Engineer: The target is a NifB/NifX family molybdenum-iron cluster-binding protein from a Candidatus Lokiarchaeota archaeon: MTVIALPSKGNGGLNEDINKRFGKCESVTLVSLKNKDIDAVETFPIQSNEVIGNMGTYVASLVNNKNASIALVRFIGSKAYKFLNSQAIEIYQITEDNLKVKECVELYIQGKLTILSQPNAHLIED

The starting minibinder is: PLNFKSEAERQLGLKVMFRLYFPFLDMRKSGALSGLSEEELEAIARQFKRFHDDWARQNPGPD

Modelled complex:
């Protein structure tokens, strides 16, 4: 059983887009895999009144609390990256814009994603 | 400020407090903490925040 976390738009789920920034997402989507098949999907909208500390670390701590071993991200800052890395959560990069959560997970299953070896939020263009 | 006798104690404190915040939120929502005033609940939340802030201090950089 592998649990994959993604920062998601809206309330999350397979049909929502992956969020551009890990630490500024509207929800976290957890996708459980069994034998490379999607077994379960859980969503956790981010409640502003429950956030403590900086947002990136909070989201990373939520991901850890839900026992994810893998995170798929487009862009992640150094605080959140260091937190996930400190918990041995592998971080894979999504390079394409506007992918759905489901599409990102399928790319992971197909072995088409590359590990993100350092934080990359500084590369975001306005 | 947080005071620890060792880095090992600091890391243990962080590990525990990061994990306990979510059960605290669940108990607050369910009414299991209804014997505590809102002021007391906020005081507890501030202790959790101190540990989150300590992590941020040790790991500078963008969010």
């Amino acid at each position: 059983m592998t649990v994959i976390a993604l920062p998601s738009k809206g309330n999350g789920g397979l049909n929502e887009d992956i969020n551009k920034r890990f630490g500024k997402c509207e929800s976290v989507t957890l996708v459980s895999l069994k034998n490379k098949d999607i077994d379960a999907v859980e969503t956790f909208p981010i409640q502003s009144n429950e956030v403590i500390g900086n947002m990136g670390t909070y989201v990373a701590s939520l991901v850890n609390n839900k026992n994810a071993s893998i995170a798929l991200v487009r862009f992640i800052g150094s605080k959140a990256y260091k937190f996930l890395n400190s918990q041995a959560i592998e971080i894979y990069q999504i390079t394409e814009d506007n992918l759905k959560v489901k599409e990102c997970v399928e790319l992971y299953i197909q072995g088409k994603l590359t590990i993100l070896s350092q934080p990359n939020a500084h590369l975001i263009e306005d | 400020p947080l005071n620890f006798k060792s880095e090992a104690e600091r890391q243990l404190g962080l590990k525990v407090m990061f994990r306990l915040y979510f059960p605290f939120l669940d108990m607050r929502k369910s009414g299991a903490l209804s014997g505590l005033s809102e002021e007391e609940l906020e005081a507890i939340a501030r202790q959790f925040k101190r540990f989150h802030d300590d992590w941020a201090r040790q790991n500078p950089g963008p969010d």

Analyst: Every structure and binding outcome here is computed, with nothing measured.

Engineer: The first candidate has Lys29Ala and Gly61Tyr. Binder Lys29 forms a salt bridge with target Glu50, and Gly61's backbone hydrogen-bonds to target Lys79. What happens?

Analyst: It comes out far behind in the prediction, with no reliable placement. Losing the bridge or crowding the loop could be responsible.

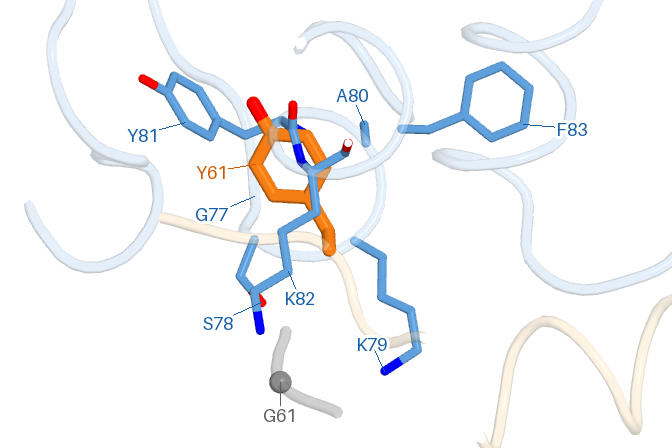
Gly61Tyr is overlaid on the earlier pose near target Ser78 and Lys79, with old side chains gray, new ones orange and target residues blue. Each close-up shows one of several predicted models, with close polar atoms joined by dashes; some don't hold up in repeat predictions, and the text doesn't count them.

Engineer: What about Tyr21Leu, Phe22Ile, Trp55Leu and Asp63Tyr? The three original aromatics contact target residues including Ile52, Tyr58 and Phe83, while Asp63 hydrogen-bonds to target Gly56 and Gly77.

Analyst: The modelled interaction gets much weaker, and the arrangement is uncertain. Shrinking three rings may sacrifice hydrophobic contact, but no mutation is isolated.

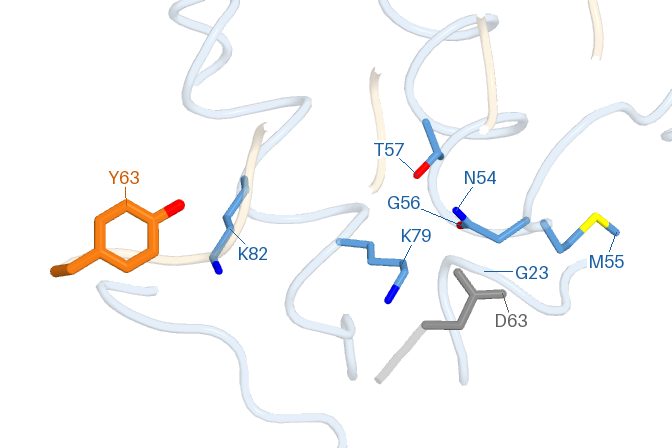
Asp63Tyr is overlaid on the earlier pose near target Asn54 and Gly56.

Engineer: And Arg19Asp? The arginine only grazes target Asn64, Asn65 and Asn67.

Analyst: It is predicted to diminish binding greatly, leaving no dependable pose. Such faint contacts don't explain that.

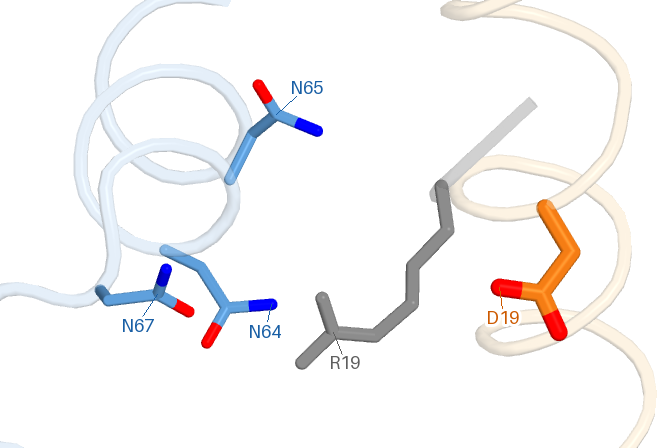
Arg19Asp is overlaid on the earlier pose beside target Asn64, Asn65 and Asn67.

Engineer: Next come Lys29Leu, Asp53Leu and Asp63Glu. Lys29 pairs with target Glu50, Asp53 brushes target Gly53, and Asp63 bonds to target Gly56 and Gly77.

Analyst: This candidate is predicted to bind far more weakly, without a clear placement. The salt bridge is again removed, though the other mutations may contribute.

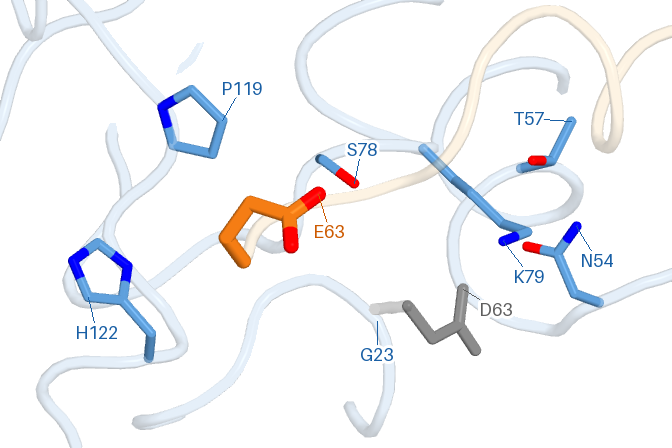
Asp63Glu is overlaid on the earlier pose near target Asn54 and Lys79.

Engineer: What does Asp63Tyr do alone, given that aspartate's bonds to the target glycines?

Analyst: It falls far behind in the prediction, and its position is unresolved. A bulky ring may not fit where the tail meets the target backbone. The starting design remains the current lead.

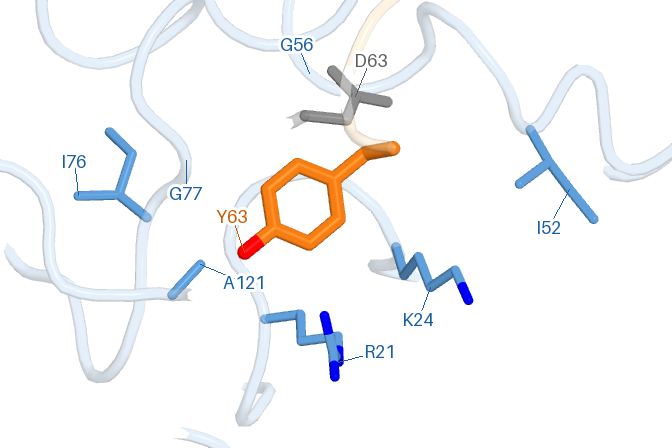
Asp63Tyr is shown near target Arg21, Gly56 and Gly77.

Engineer: How about Arg19Lys and Asn59Lys? Arg19 skims the target's asparagines, and Asn59 rests against target Lys82.

Analyst: The modelled interaction gets stronger, making this the current lead. Lys19 grazes target Asn65, and Lys59 has no lasting partner. The binder shifts: Phe18 trades target Thr57 and Phe83 for Tyr58, Met17 reaches target Ile52, and Asp26 pairs with target Lys66. That repositioning may explain the gain.

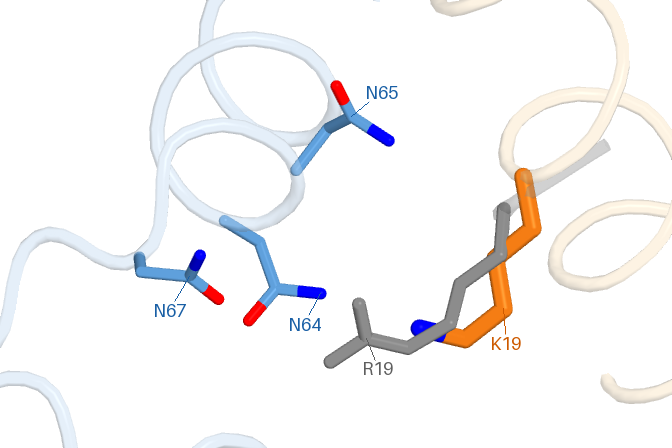
Arg19Lys is shown beside target Asn64, Asn65 and Asn67.

Engineer: Now Phe18Met, Ala45Leu and His52Phe? Phe18 touches target Tyr58 and Ser61, Ala45 has no regular partner, and His52 touches target Ile52.

Analyst: Together they are predicted to diminish binding sharply. No trustworthy pose emerges, so the cause is unclear.

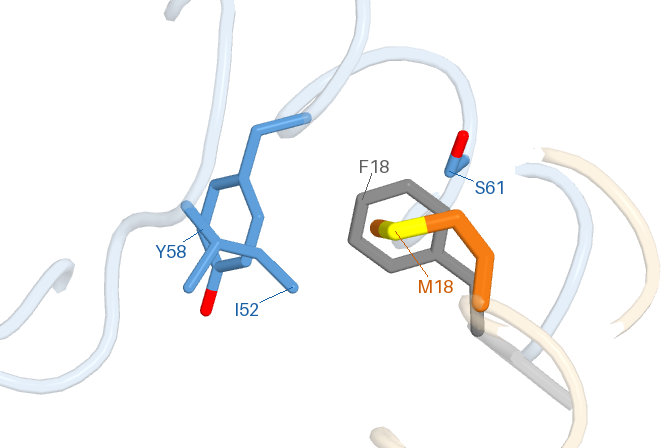
Phe18Met is shown with target Ile52, Tyr58 and Ser61.

Engineer: And Lys29Arg with Lys49Gln? In the current lead, Lys29 lacks a steady contact and Lys49 leans on target Ile52.

Analyst: Predicted binding is about unchanged, so neither is kept. Arg29 bridges to target Glu50 and touches Pro45, while Gln49 retains the contact with target Ile52. Restoring the bridge brings no evident net benefit here.

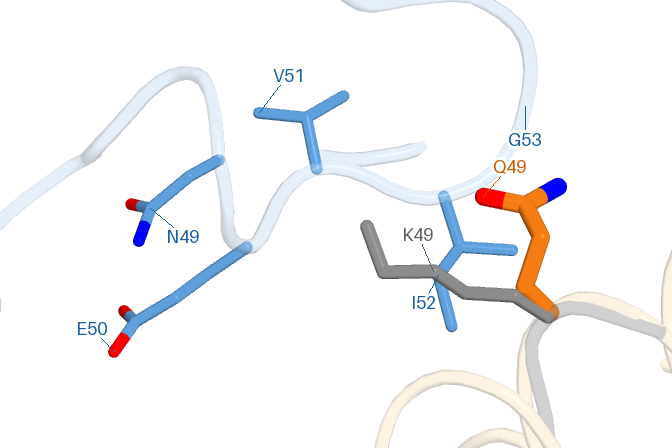
Lys49Gln is shown near target Glu50 and Ile52.

Engineer: What about Ala45Leu alone, at that helix position without a partner?

Analyst: It comes out ahead in the prediction and becomes the current lead. Leu45 only brushes target Asn49, too little to explain the gain.

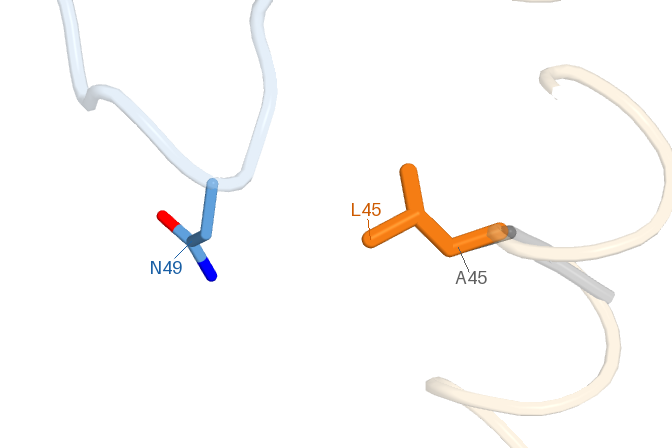
Ala45Leu is shown beside target Asn49.

Engineer: Next is His52Ser. The histidine lies against target Ile52 and Gly53.

Analyst: The modelled interaction gets much weaker. Ser52 still touches target Ile52 and hydrogen-bonds to Gly53's backbone, but the binder shifts, and its Tyr21 loses target Tyr58. Despite new contacts around target Phe83, a small polar group seems a poor substitute for a ring.

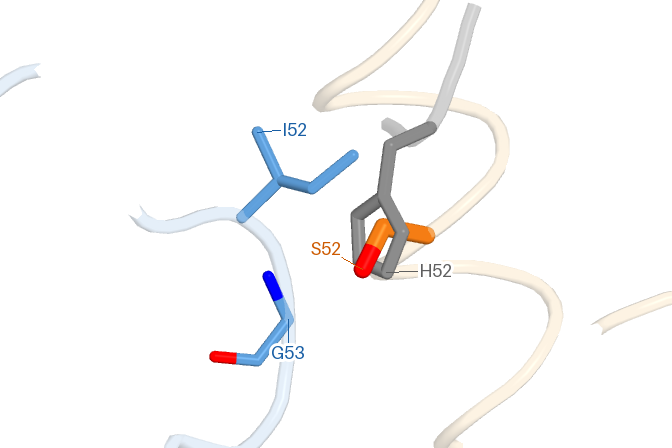
His52Ser is shown with target Ile52 and Gly53.

Engineer: What of Phe18Glu and Phe22Leu? Both rings meet target Tyr58 and Ser61, with Phe18 also reaching Ile52, and Phe22 reaching Leu62 and Asn65.

Analyst: Far weaker binding is predicted, with no settled pose. A charge on this largely hydrophobic patch is probably costly, and leucine may cover less of it.

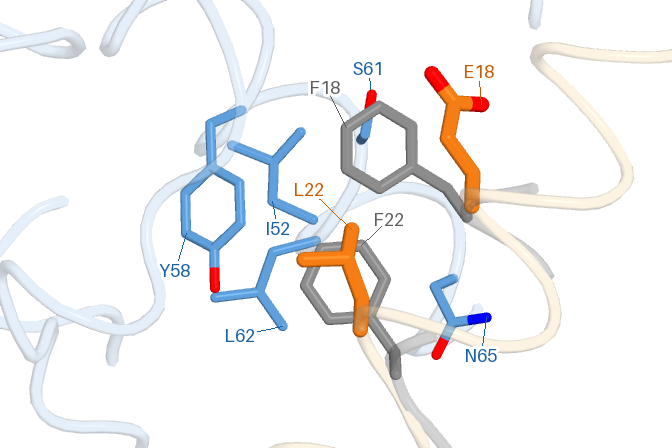
Phe18Glu and Phe22Leu are overlaid on the earlier pose near target Ile52, Tyr58 and Leu62.

Engineer: Then Phe18Met, Lys19Asp and Ala56Asp? Phe18 covers that patch, Lys19 grazes target Asn65, and Ala56 has no stable contact.

Analyst: The trio is predicted to boost binding and gives the current lead. Met18 keeps the ring's partners, Asp19 hydrogen-bonds to target Asn65, and Asp56 forms a salt bridge with target Lys79. The pose shifts, bringing binder Gln11 against target Lys82, Phe83 and Ser86. The polar pairings plausibly help, though credit can't be divided. Met18 and Asp19 both appeared in losing candidates, so context evidently matters.

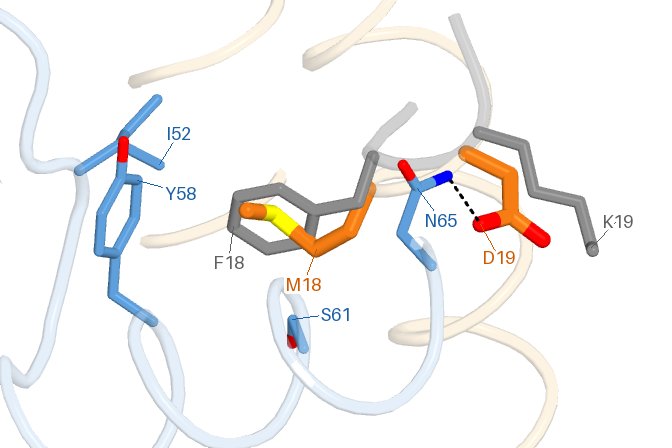
Phe18Met and Lys19Asp are shown with target Ile52, Tyr58, Ser61 and Asn65.

Engineer: How does His52Phe fare alone? The histidine still touches target Ile52 and Gly53.

Analyst: This candidate is predicted to bind more tightly and takes over as the current lead. Phe52 rests on target Ile52, where a nonpolar ring probably suits the aliphatic side chain better.

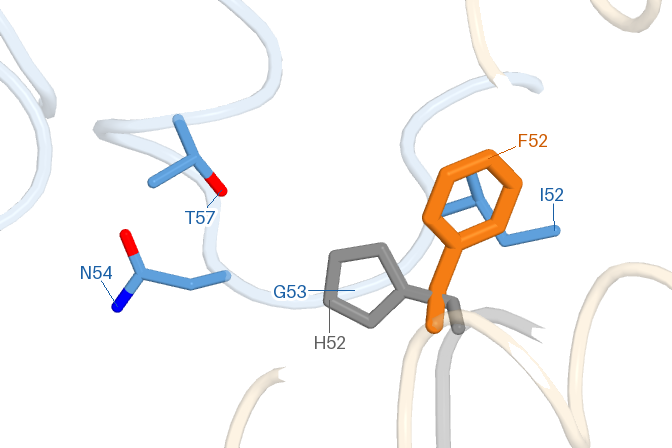
His52Phe is shown near target Ile52 and Gly53.

Engineer: Now Arg10Ala, Pro23Ala, Lys59Asn and Pro62Asp, where none of the old residues holds a steady contact?

Analyst: The modelled interaction gets stronger, and all four enter the current lead. Asp62 hydrogen-bonds to target Ser78 through side chain and backbone, and to Lys79's backbone. Asn59 brushes target Lys79, the alanines have no partners, and binder Asp56 gains a bond to target Asn54's backbone. Anchoring the tail is a plausible reason, though not isolated.

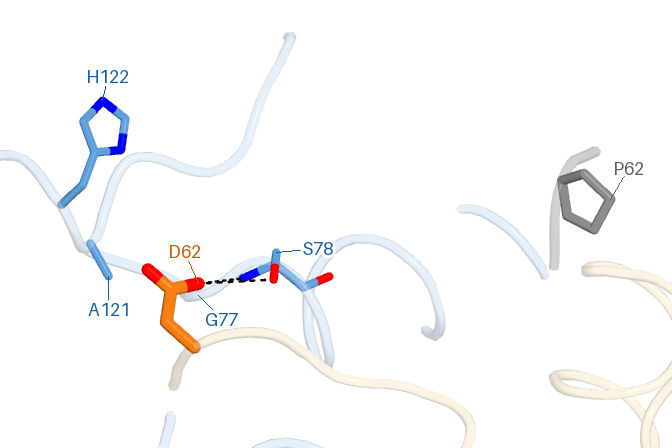
Pro62Asp is shown near target Gly77, Ser78 and His122, with the old binder overlaid on the new pose.

Engineer: What about Glu7Thr, Tyr21Lys, Phe22Leu and Phe52Trp? Glu7 skims target Lys82, Tyr21 bonds to target Glu50's backbone, Phe22 covers the target's Tyr58 patch, and Tyr21 and Phe52 touch target Ile52.

Analyst: They come out far behind in the prediction, with the placement in doubt. Altering three interface aromatics at once may disrupt the hydrophobic fit.

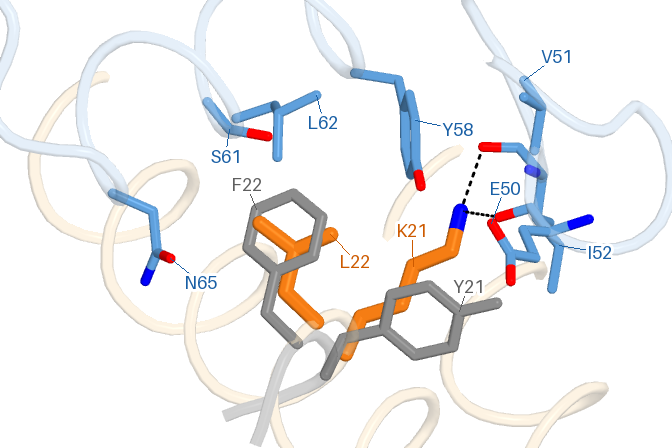
Tyr21Lys and Phe22Leu are shown near target Glu50, Ile52 and Tyr58.

Engineer: And Gln11Leu, Met18Leu and Phe22Tyr? Gln11 touches target Ser86, while Met18 and Phe22 share target Tyr58 and Ser61.

Analyst: These are predicted to diminish binding. Leu11 adds target Phe83, and Tyr22 hydrogen-bonds to the backbone of target Tyr58 and Leu62. However, Leu18 misses target Ile52 and binder Trp55 loses target Thr57, which may outweigh the additions.

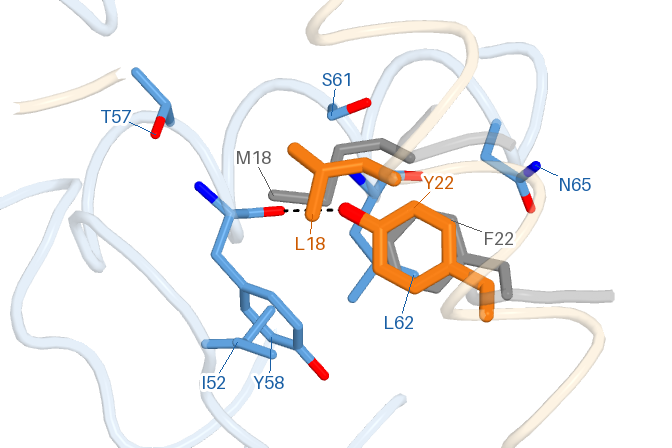
Met18Leu and Phe22Tyr are shown with target Ile52, Tyr58 and Leu62.

Engineer: How about Asp62Glu and Asp63Asn? Asp62 bonds to target Ser78 and Lys79, while Asp63 now only skims the target around Gly56.

Analyst: The prediction is roughly level, so the current lead stays. Glu62 keeps the backbone bonds and trades side-chain bonds for contact with target His122, while Asn63 remains peripheral. The backbone may supply much of this grip.

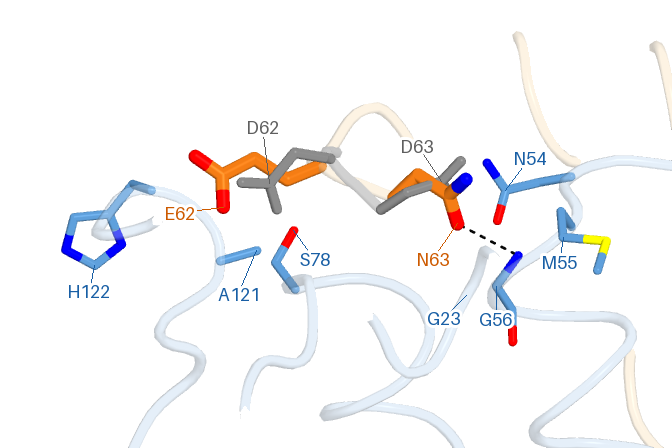
Asp62Glu and Asp63Asn are shown near target Gly56, Ser78 and His122.

Engineer: And Gln11Asn, Phe22Lys and Phe52Tyr? The old residues touch target Ser86, the Tyr58 patch and Ile52, respectively.

Analyst: The modelled interaction gets far weaker. Asn11 and Tyr52 keep their partners, but Lys22 retains only target Asn65 and sits near target Lys66. Lost hydrophobic cover and charge repulsion are likely causes.

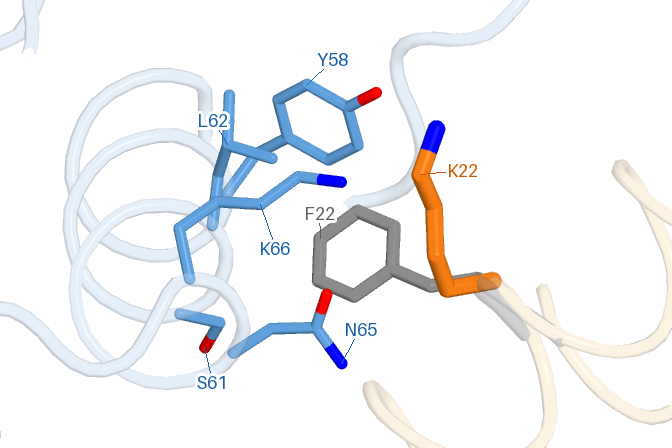
Phe22Lys is shown near target Tyr58, Asn65 and Lys66.

Engineer: Which design is best overall?

Analyst: The current lead, which comes out far ahead of the start in the prediction, with a confidently modelled interface. It carries Arg10Ala, Phe18Met, Arg19Asp, Pro23Ala, Ala45Leu, His52Phe, Ala56Asp and Pro62Asp: PLNFKSEAEAQLGLKVMMDLYFAFLDMRKSGALSGLSEEELEAILRQFKRFFDDWDRQNPGDD

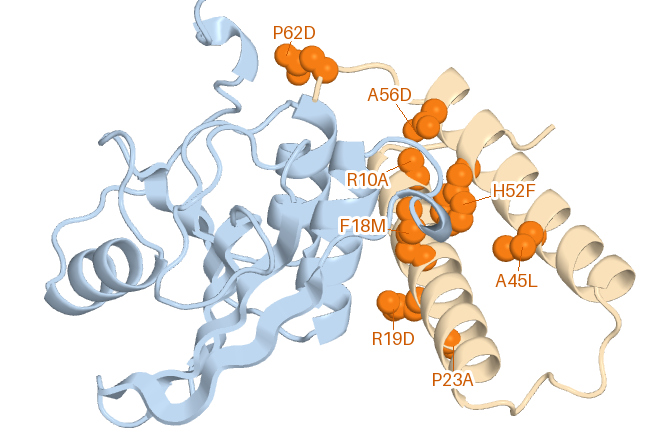
The final complex shows the target in pale blue, the binder in pale orange and side chains differing from the start as orange spheres.

Engineer: What does this target want from a binder?

Analyst: The predictions favor hydrophobic cover for target Ile52, Tyr58 and Leu62, supplied by binder Met18, Tyr21, Phe22 and Phe52, with Leu14 and Trp55 against target Thr57. Around it they favor polar partners: binder Asp19 for target Asn65, Lys29 for Glu50, Asp56 for Lys79, and an acidic residue at 62 whose backbone meets Ser78 and Lys79. Leucine at 45 is favored for unclear reasons.

They disfavor serine at binder position 52 and, in the starting design, tyrosine at 63. Charges at 18, 21 or 22 and any replacement of Phe22 also look best avoided, though those appear only alongside other mutations.